The binder covered a mixed surface on a polymerase nucleotidyl transferase domain-containing protein from Hyphomicrobiales. A target helix presented valine and tyrosine side chains alongside charged residues, and was bordered by loops and by a strand carrying isoleucine and aspartates.

Target sequence: MTLEQALQTLRRAEAGLRAKGIVHAGIFGSTARGEQHAASDIDVIVDFDPSARITVYDYVGIKDDIAELFEQPVDVIDRQGLKPHLREPVTRDLVYAF

Starting binder sequence: PSRIQRFMLKLRRIFNRYQPNIPFPLPDEELFELDSDADVDRLRALYRDRGLDVNIDADEDEALFPGEDPDDEFAFIDRIATAAKVTKDFLNQ

A model of the two together, with the target as the first chain:
């Protein structure tokens, strides 16, 4: 799956993802760099609306919903929870869909 | 606390280190009465249905997910969250 295909998938789902408490969503990692291979997971980063009060259980539901959109495994990362050593490498490659 | 309760407390502690802004409410305490060897075996089967091989009784020095790459932090966070959801659903059944 190319970066453009991944971004389009997220953009088509924008209304549904916003209803689940996501205010921004993007692609990072190997897909964002064009270095993905057939076995690569899709790396998705999200910003949650802090007022949505998303629990760990909602997070799993959101991950499952996003994986279903892509029909392959995804890693869904809360951008606000990134550890300091991951912030620059992740955000450097990050391309927002919305 | 029961084996499953200790496991959930461990999952919450680890998850909070990575995702401090995402609440991890525990199920009601009475639901953790499901703690027999048979209950734990049923729960392991549910983890495997989600692709997880879980060491429920892991001590602090033991791997929660044997055979997985511990350096893949994003996948590790996802496995923690998934194990939590499977456990919660199991206890509510």
């Amino acid at each position: 799956m190319t970066l453009e295909q991944a971004l389009q998938t997220l953009r088509r789902a924008e209304a549904g993802l916003r209803a689940k408490g996501i205010v921004h969503a993007g692609i990072f990692g190997s897909t964002a760099r064009g270095e993905q291979h057939a076995a690569s997971d899709i790396d998705v980063i999200v910003d949650f609306d802090p007022s949505a009060r998303i629990t760990v259980y909602d997070y799993v539901g959101i991950k499952d919903d996003i994986a279903e959109l892509f029909e392959q495994p995804v890693d869904v990362i809360d951008r606000q929870g990134l550890k300091p050593h991951l912030r620059e490498p992740v955000t450097r490659d990050l391309v927002y869909a919305f | 606390p029961s084996r499953i309760q200790r496991f959930m407390l461990k999952l919450r502690r680890i998850f909070n280190r990575y995702q401090p802004n995402i609440p991890f409410p525990l199920p009601d305490e009475e639901l953790f009465e499901l703690d027999s060897d048979a209950d734990v075996d049923r729960l392991r089967a549910l983890y495997r249905d989600r692709g997880l091989d879980v060491n429920i009784d892991a001590d602090e020095d033991e791997a929660l997910f044997p055979g997985e790459d511990p350096d893949d932090e994003f996948a590790f966070i996802d496995r923690i969250a998934t194990a939590a959801k499977v456990t919660k659903d199991f206890l509510n059944q």

The 93-residue minibinder met this surface mainly through its first helix, the loop after it and its fourth helix. Each trial made one swap in the parent, the best design up to that point, and was compared with it. All structures and binding outcomes were computer predictions, judged by how a model scored the interface, and none was measured.

## Trial 1: Lys88His

Lys88His, in the binder's fourth helix, left predicted binding unchanged. Lysine had rested against target Tyr57, and histidine did the same, suggesting that either an aliphatic stem or a small ring could cover this tyrosine. The starting design remained the parent.

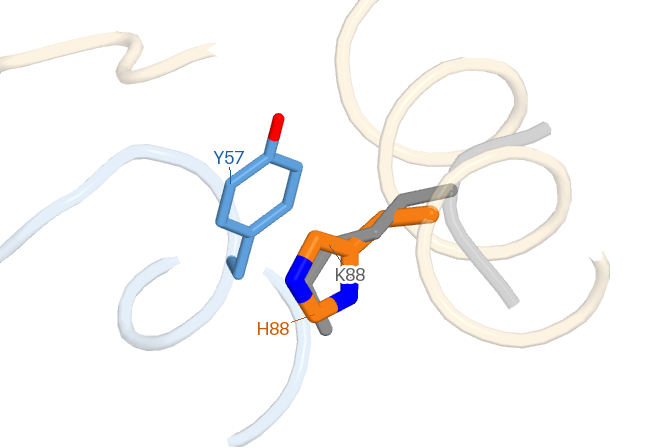
Lys88His beside target Tyr57, with the old side chain in gray, the new one in orange and target residues in blue. Each close-up shows one of several predicted models, with close polar atoms joined by dashes; the discussion ignores those that don't recur across predictions.

## Trial 2: Pro25Arg

Pro25Arg, in the binder loop, made no appreciable difference to predicted affinity and was not kept. Proline had lain against target Thr55 and Tyr57, with a backbone hydrogen bond to Tyr57. Arginine lost the packing but retained the bond, so the main chain may have mattered more here than the proline ring.

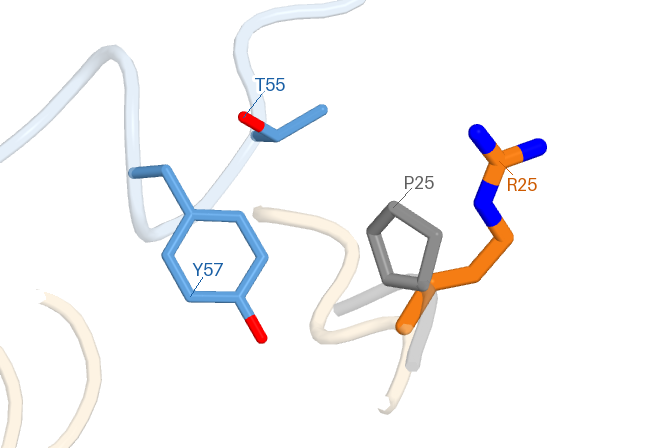
Pro25Arg with target Thr55 and Tyr57.

## Trial 3: Ile22Gln

Ile22Gln was predicted to weaken binding greatly and was discarded. This loop isoleucine had nestled against target Thr55, Val56, Tyr59 and Asp78. With glutamine, the binder could not be placed reliably. The neutral amide presumably replaced the nonpolar contact poorly and offered too little in return.

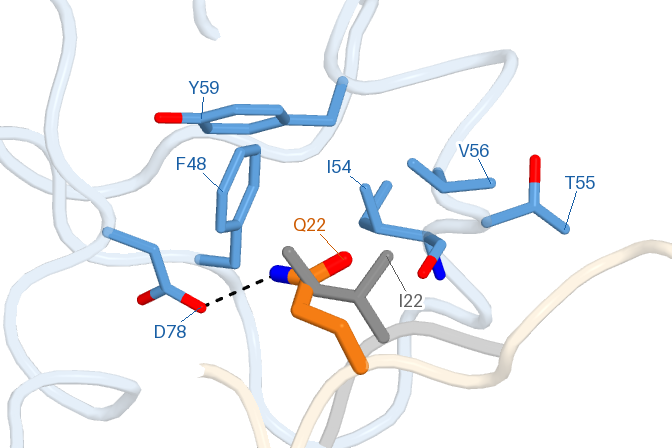
Ile22Gln with target Phe48, Ile54, Thr55, Val56, Tyr59 and Asp78.

## Trial 4: Phe24Met

Phe24Met was about level with the parent by the score and was not adopted. In the binder loop, phenylalanine had touched target Val56, whereas the flexible methionine reached Tyr57 as well. Elsewhere, binder Asp72 and Phe74 no longer approached target Asp75. Either hydrophobic side chain appeared adequate at position 24.

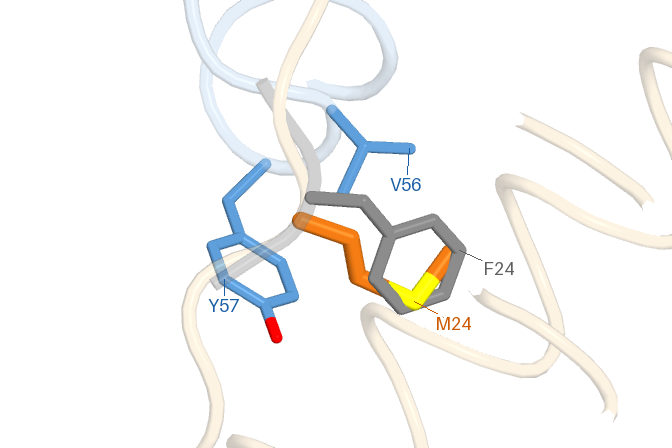
Phe24Met with target Val56 and Tyr57.

## Trial 5: Ile22Arg

With Ile22Arg, predicted affinity increased, and the variant became the parent. Arginine preserved isoleucine's packing against target Thr55, Val56 and Tyr59. It also formed a salt bridge with target Asp78 and a hydrogen bond to the backbone of target Ile54. Its long stem and charged tip probably suited a site with both nonpolar and acidic parts, a combination that glutamine could not match.

The surrounding interface also shifted. Binder Met8 and Phe24 gained contact with target Tyr57, and binder Asp72 moved clear of the like-charged target Asp75. Binder Glu73 exchanged a hydrogen bond to target His85 for contact with Lys83, and binder Phe74 lost touch with target Phe28.

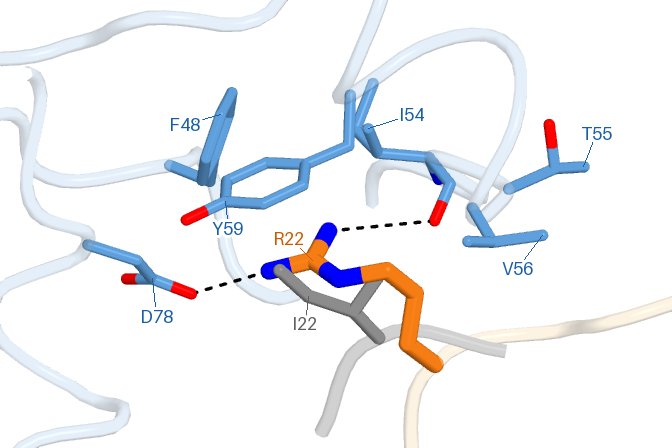
Ile22Arg with target Phe48, Ile54, Thr55, Val56, Tyr59 and Asp78.

## Trial 6: Lys88His

Lys88His, now made in the Arg22 parent, left predicted binding essentially the same. Histidine again took over lysine's contact with target Tyr57, with no evident benefit from pairing the rings. Lys88 was retained.

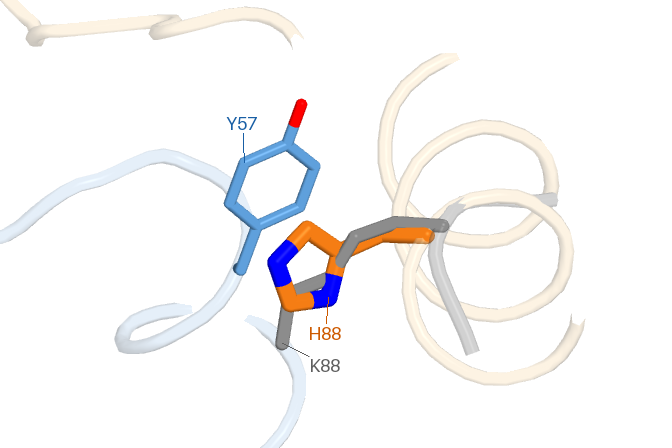
Lys88His next to target Tyr57.

## Trial 7: Asp53Glu

Asp53Glu had no clear effect on predicted affinity, and the parent stood. Neither acid made a lasting contact with the target from this binder loop. Lengthening the side chain while keeping its charge apparently brought no partner within reach.

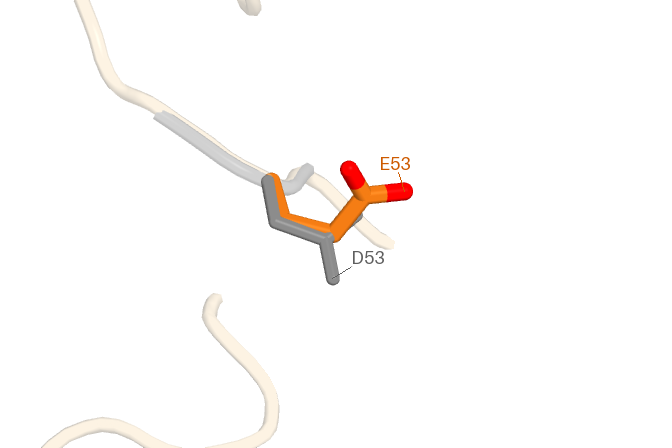
Asp53Glu, with no target residue near enough to be drawn.

## Trial 8: Ala84Gly

Ala84Gly sharply reduced predicted binding and was rejected. Alanine, in the binder's fourth helix, had only grazed target Tyr57, yet the glycine variant gave no dependable binding arrangement. So light a contact hardly explained the loss. Glycine favors helices much less than alanine does and may have loosened this part of the binder.

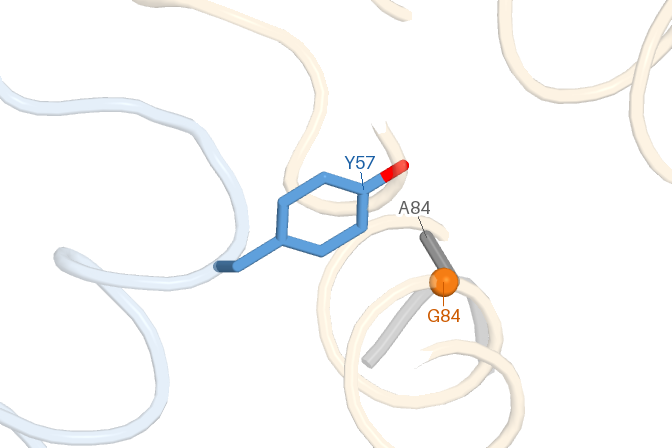
Ala84Gly near target Tyr57, with the variant overlaid on the parent's pose.

## Trial 9: Ala84Glu

The Ala84Glu variant was predicted to bind far more weakly and was dropped. In place of alanine's faint contact with target Tyr57, it yielded no trustworthy model of the complex. A longer, charged side chain may have been hard to accommodate so near the target helix. Together with the glycine result, this suggested a need for a residue both small and helix-favoring.

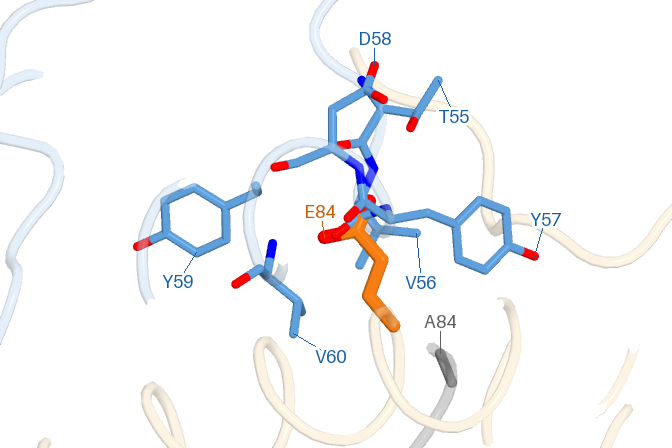
Ala84Glu overlaid on the parent's pose, with target Thr55, Val56, Tyr57, Asp58, Tyr59 and Val60.

## Trial 10: Met8Phe

Predicted binding was unchanged by Met8Phe, in the binder's first helix. Methionine and phenylalanine each leaned on target Tyr57, suggesting that nonpolar contact sufficed and an aromatic ring added little. Met8 stayed in the parent.

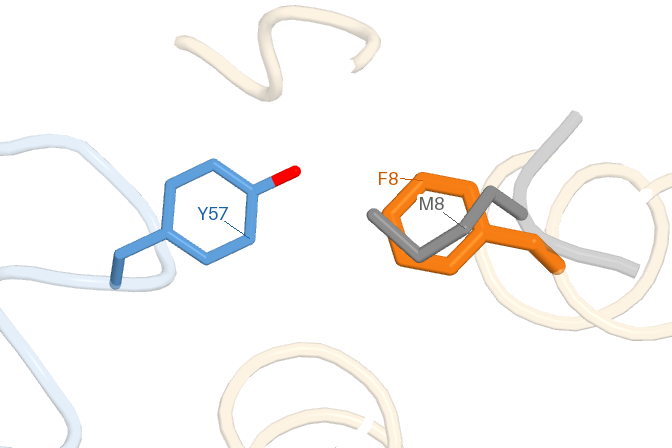
Met8Phe with target Tyr57.

## Trial 11: Arg50Glu

Arg50Glu decreased predicted affinity and was not carried forward. From the binder's third helix, arginine had formed a salt bridge with target Asp64, whereas glutamate made no persistent target contact. Reversing the charge removed an attraction and may have introduced repulsion, which would account for the decline.

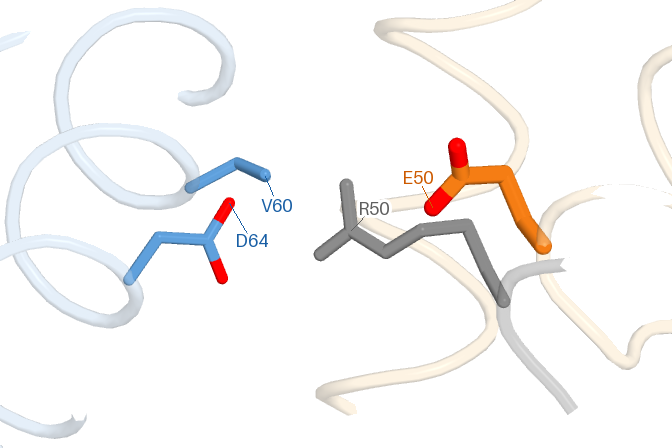
Arg50Glu with target Val60 and Asp64.

## Trial 12: Ala81Phe

Ala81Phe was markedly inferior by the score, so alanine was kept. In the parent, this fourth-helix residue only brushed target Val56 and Val60. Phenylalanine pressed against target Val60 and Lys63, but the binder adopted a different pose. The ring probably did not fit between the helices in their original arrangement.

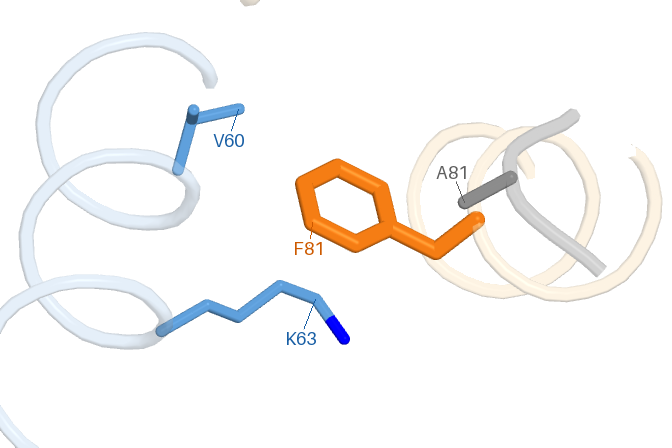
Ala81Phe with target Val60 and Lys63, with the parent binder overlaid on the new pose.

## Trial 13: Ala84Tyr

Ala84Tyr caused a large drop in predicted affinity and was set aside. Where alanine had scarcely reached target Tyr57, tyrosine contacted Val56 and Tyr57, and binder Asp89 gained packing and a hydrogen bond with Tyr57. However, binder Met8 and Phe24 lost their contact with that residue, and the backbone hydrogen bond from binder Pro25 disappeared. The bulky ring seemed to displace more useful interactions than it created, consistent with a position suited to alanine.

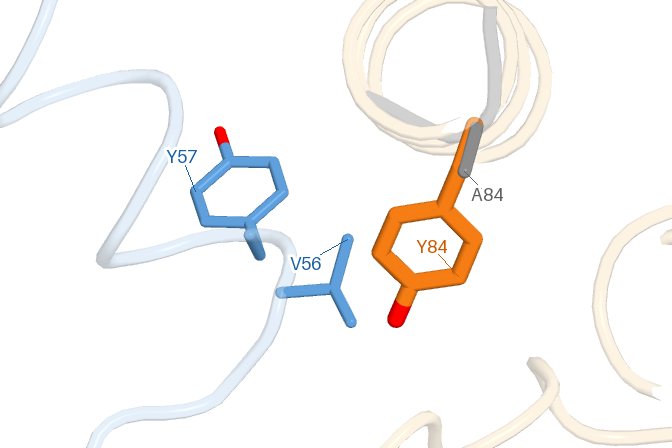
Ala84Tyr with target Val56 and Tyr57.

## Trial 14: Phe74His

Phe74His was predicted to strengthen binding, and this variant, carrying Arg22 and His74, became the parent. Phenylalanine, in the binder's fourth helix, had lain against target Ile77, Leu82 and Leu86. Histidine gave up the leucines, kept Ile77 and formed a hydrogen bond with target Asp75. A polar ring probably suited this boundary between acidic and hydrophobic surface better. The gain came even though binder Asp78 now sat near the like-charged target Asp75.

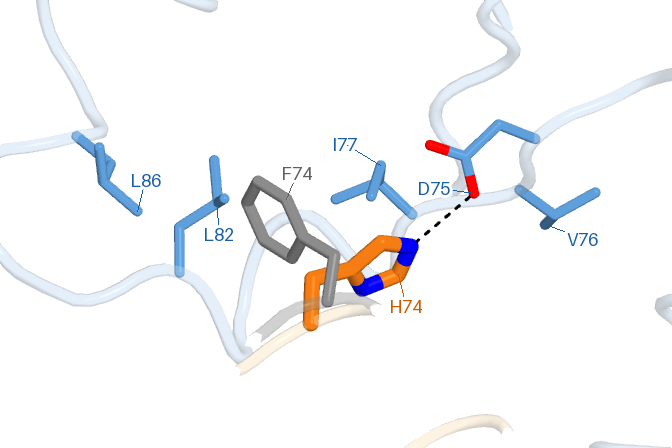
Phe74His with target Asp75, Val76, Ile77, Leu82 and Leu86.

## Trial 15: Lys88His

In the parent containing Arg22 and His74, Lys88His neither raised nor lowered predicted affinity appreciably. Each side chain contacted target Tyr57, as before, so a full positive charge seemed unnecessary here. The swap was not kept.

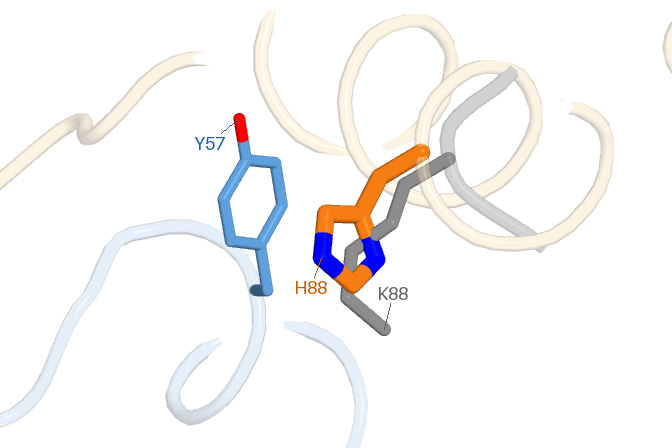
Lys88His against target Tyr57.

## Trial 16: Arg22Ile

Arg22Ile, which restored the starting residue in the binder loop, reduced predicted binding. Isoleucine still touched target Thr55 and Val56, but lacked arginine's contact with Tyr59, its salt bridge with Asp78 and its hydrogen bond to the Ile54 backbone. The reversal indicated that arginine still contributed with His74 present, and Arg22 was retained.

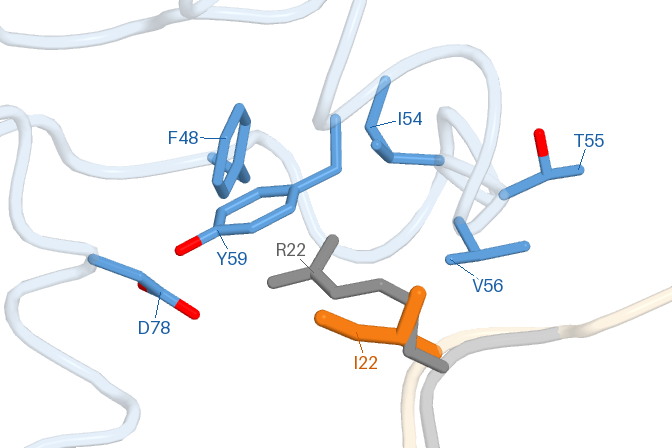
Arg22Ile with target Phe48, Ile54, Thr55, Val56, Tyr59 and Asp78.

## Trial 17: Gln19Met

Gln19Met was predicted to weaken binding severely and was rejected. This loop glutamine had touched target Asp78 in the starting design but had no consistent target contact in the current parent. With methionine, the model found no convincing placement for the binder. The contacts did not explain this result, although an effect on the loop's shape was possible.

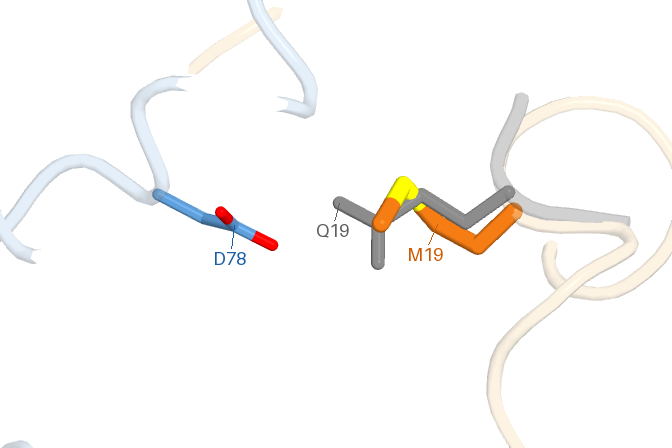
Gln19Met near target Asp78, with the variant overlaid on the parent's pose.

## Trial 18: Pro23Thr

The Pro23Thr variant was predicted to bind more weakly and did not replace the parent. Proline had rested on target Arg53 and Thr55 while its backbone hydrogen-bonded to that of Val56. Threonine kept this bond and added a main-chain bond with target Ile54, but lost the packing.

Neighboring binder Arg22 now touched target Ile54, yet lost its hydrogen bond to that residue and its contacts with Thr55 and Val56. New interactions of binder Asp78 and Ala81 with target Tyr59 did not compensate. Proline's rigidity may have held the loop in a shape that positioned Arg22 well.

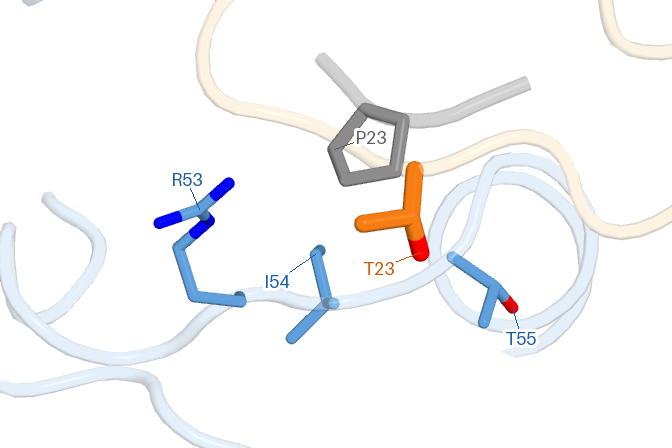
Pro23Thr with target Arg53, Ile54 and Thr55.

## Final design and the target's preferences

The best design overall carried Ile22Arg and Phe74His. It was predicted to bind far more tightly than the starting binder, and its interface was modelled with confidence.

Final binder sequence: PSRIQRFMLKLRRIFNRYQPNRPFPLPDEELFELDSDADVDRLRALYRDRGLDVNIDADEDEALFPGEDPDDEHAFIDRIATAAKVTKDFLNQ

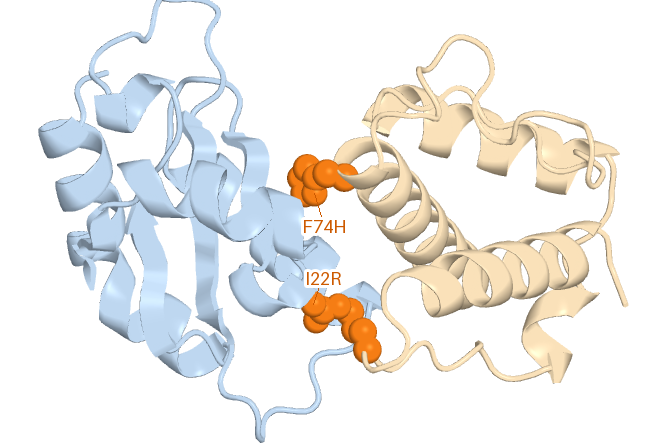
The final complex, with the target in pale blue, the binder in pale orange and the side chains that differ from the start as orange spheres.

The predictions favored a binder whose loop at positions 22 to 25 followed the target from Arg53 to Tyr59, making backbone hydrogen bonds with Val56 and Tyr57. Position 22 did best with arginine, which combined nonpolar packing with bonds to target Asp78 and the Ile54 backbone. Proline was preferred to threonine at position 23, while position 25 tolerated arginine with its backbone bond intact.

Target Val56, Tyr57 and Val60 formed a largely nonpolar patch, covered by binder Met8, Phe15, Phe24, Pro25, Lys85 and Lys88. The similar-sized alternatives tried at positions 8, 24 and 88 made little predicted difference. Around this patch, the predictions favored complementary polar groups: a positive side chain at binder position 50 for target Asp64, and histidine at position 74 for target Asp75 and Ile77. Binder Glu73 and Asp78 also formed salt bridges with target Lys83 and Lys63, respectively, although neither binder position was varied.

The predictions argued against glutamine at binder position 22, a negative charge at 50 and, for unclear reasons, methionine at 19. They also favored keeping alanine at positions 81 and 84, despite its slight contact with the target. Larger side chains at either position, or glycine at 84, greatly reduced predicted binding.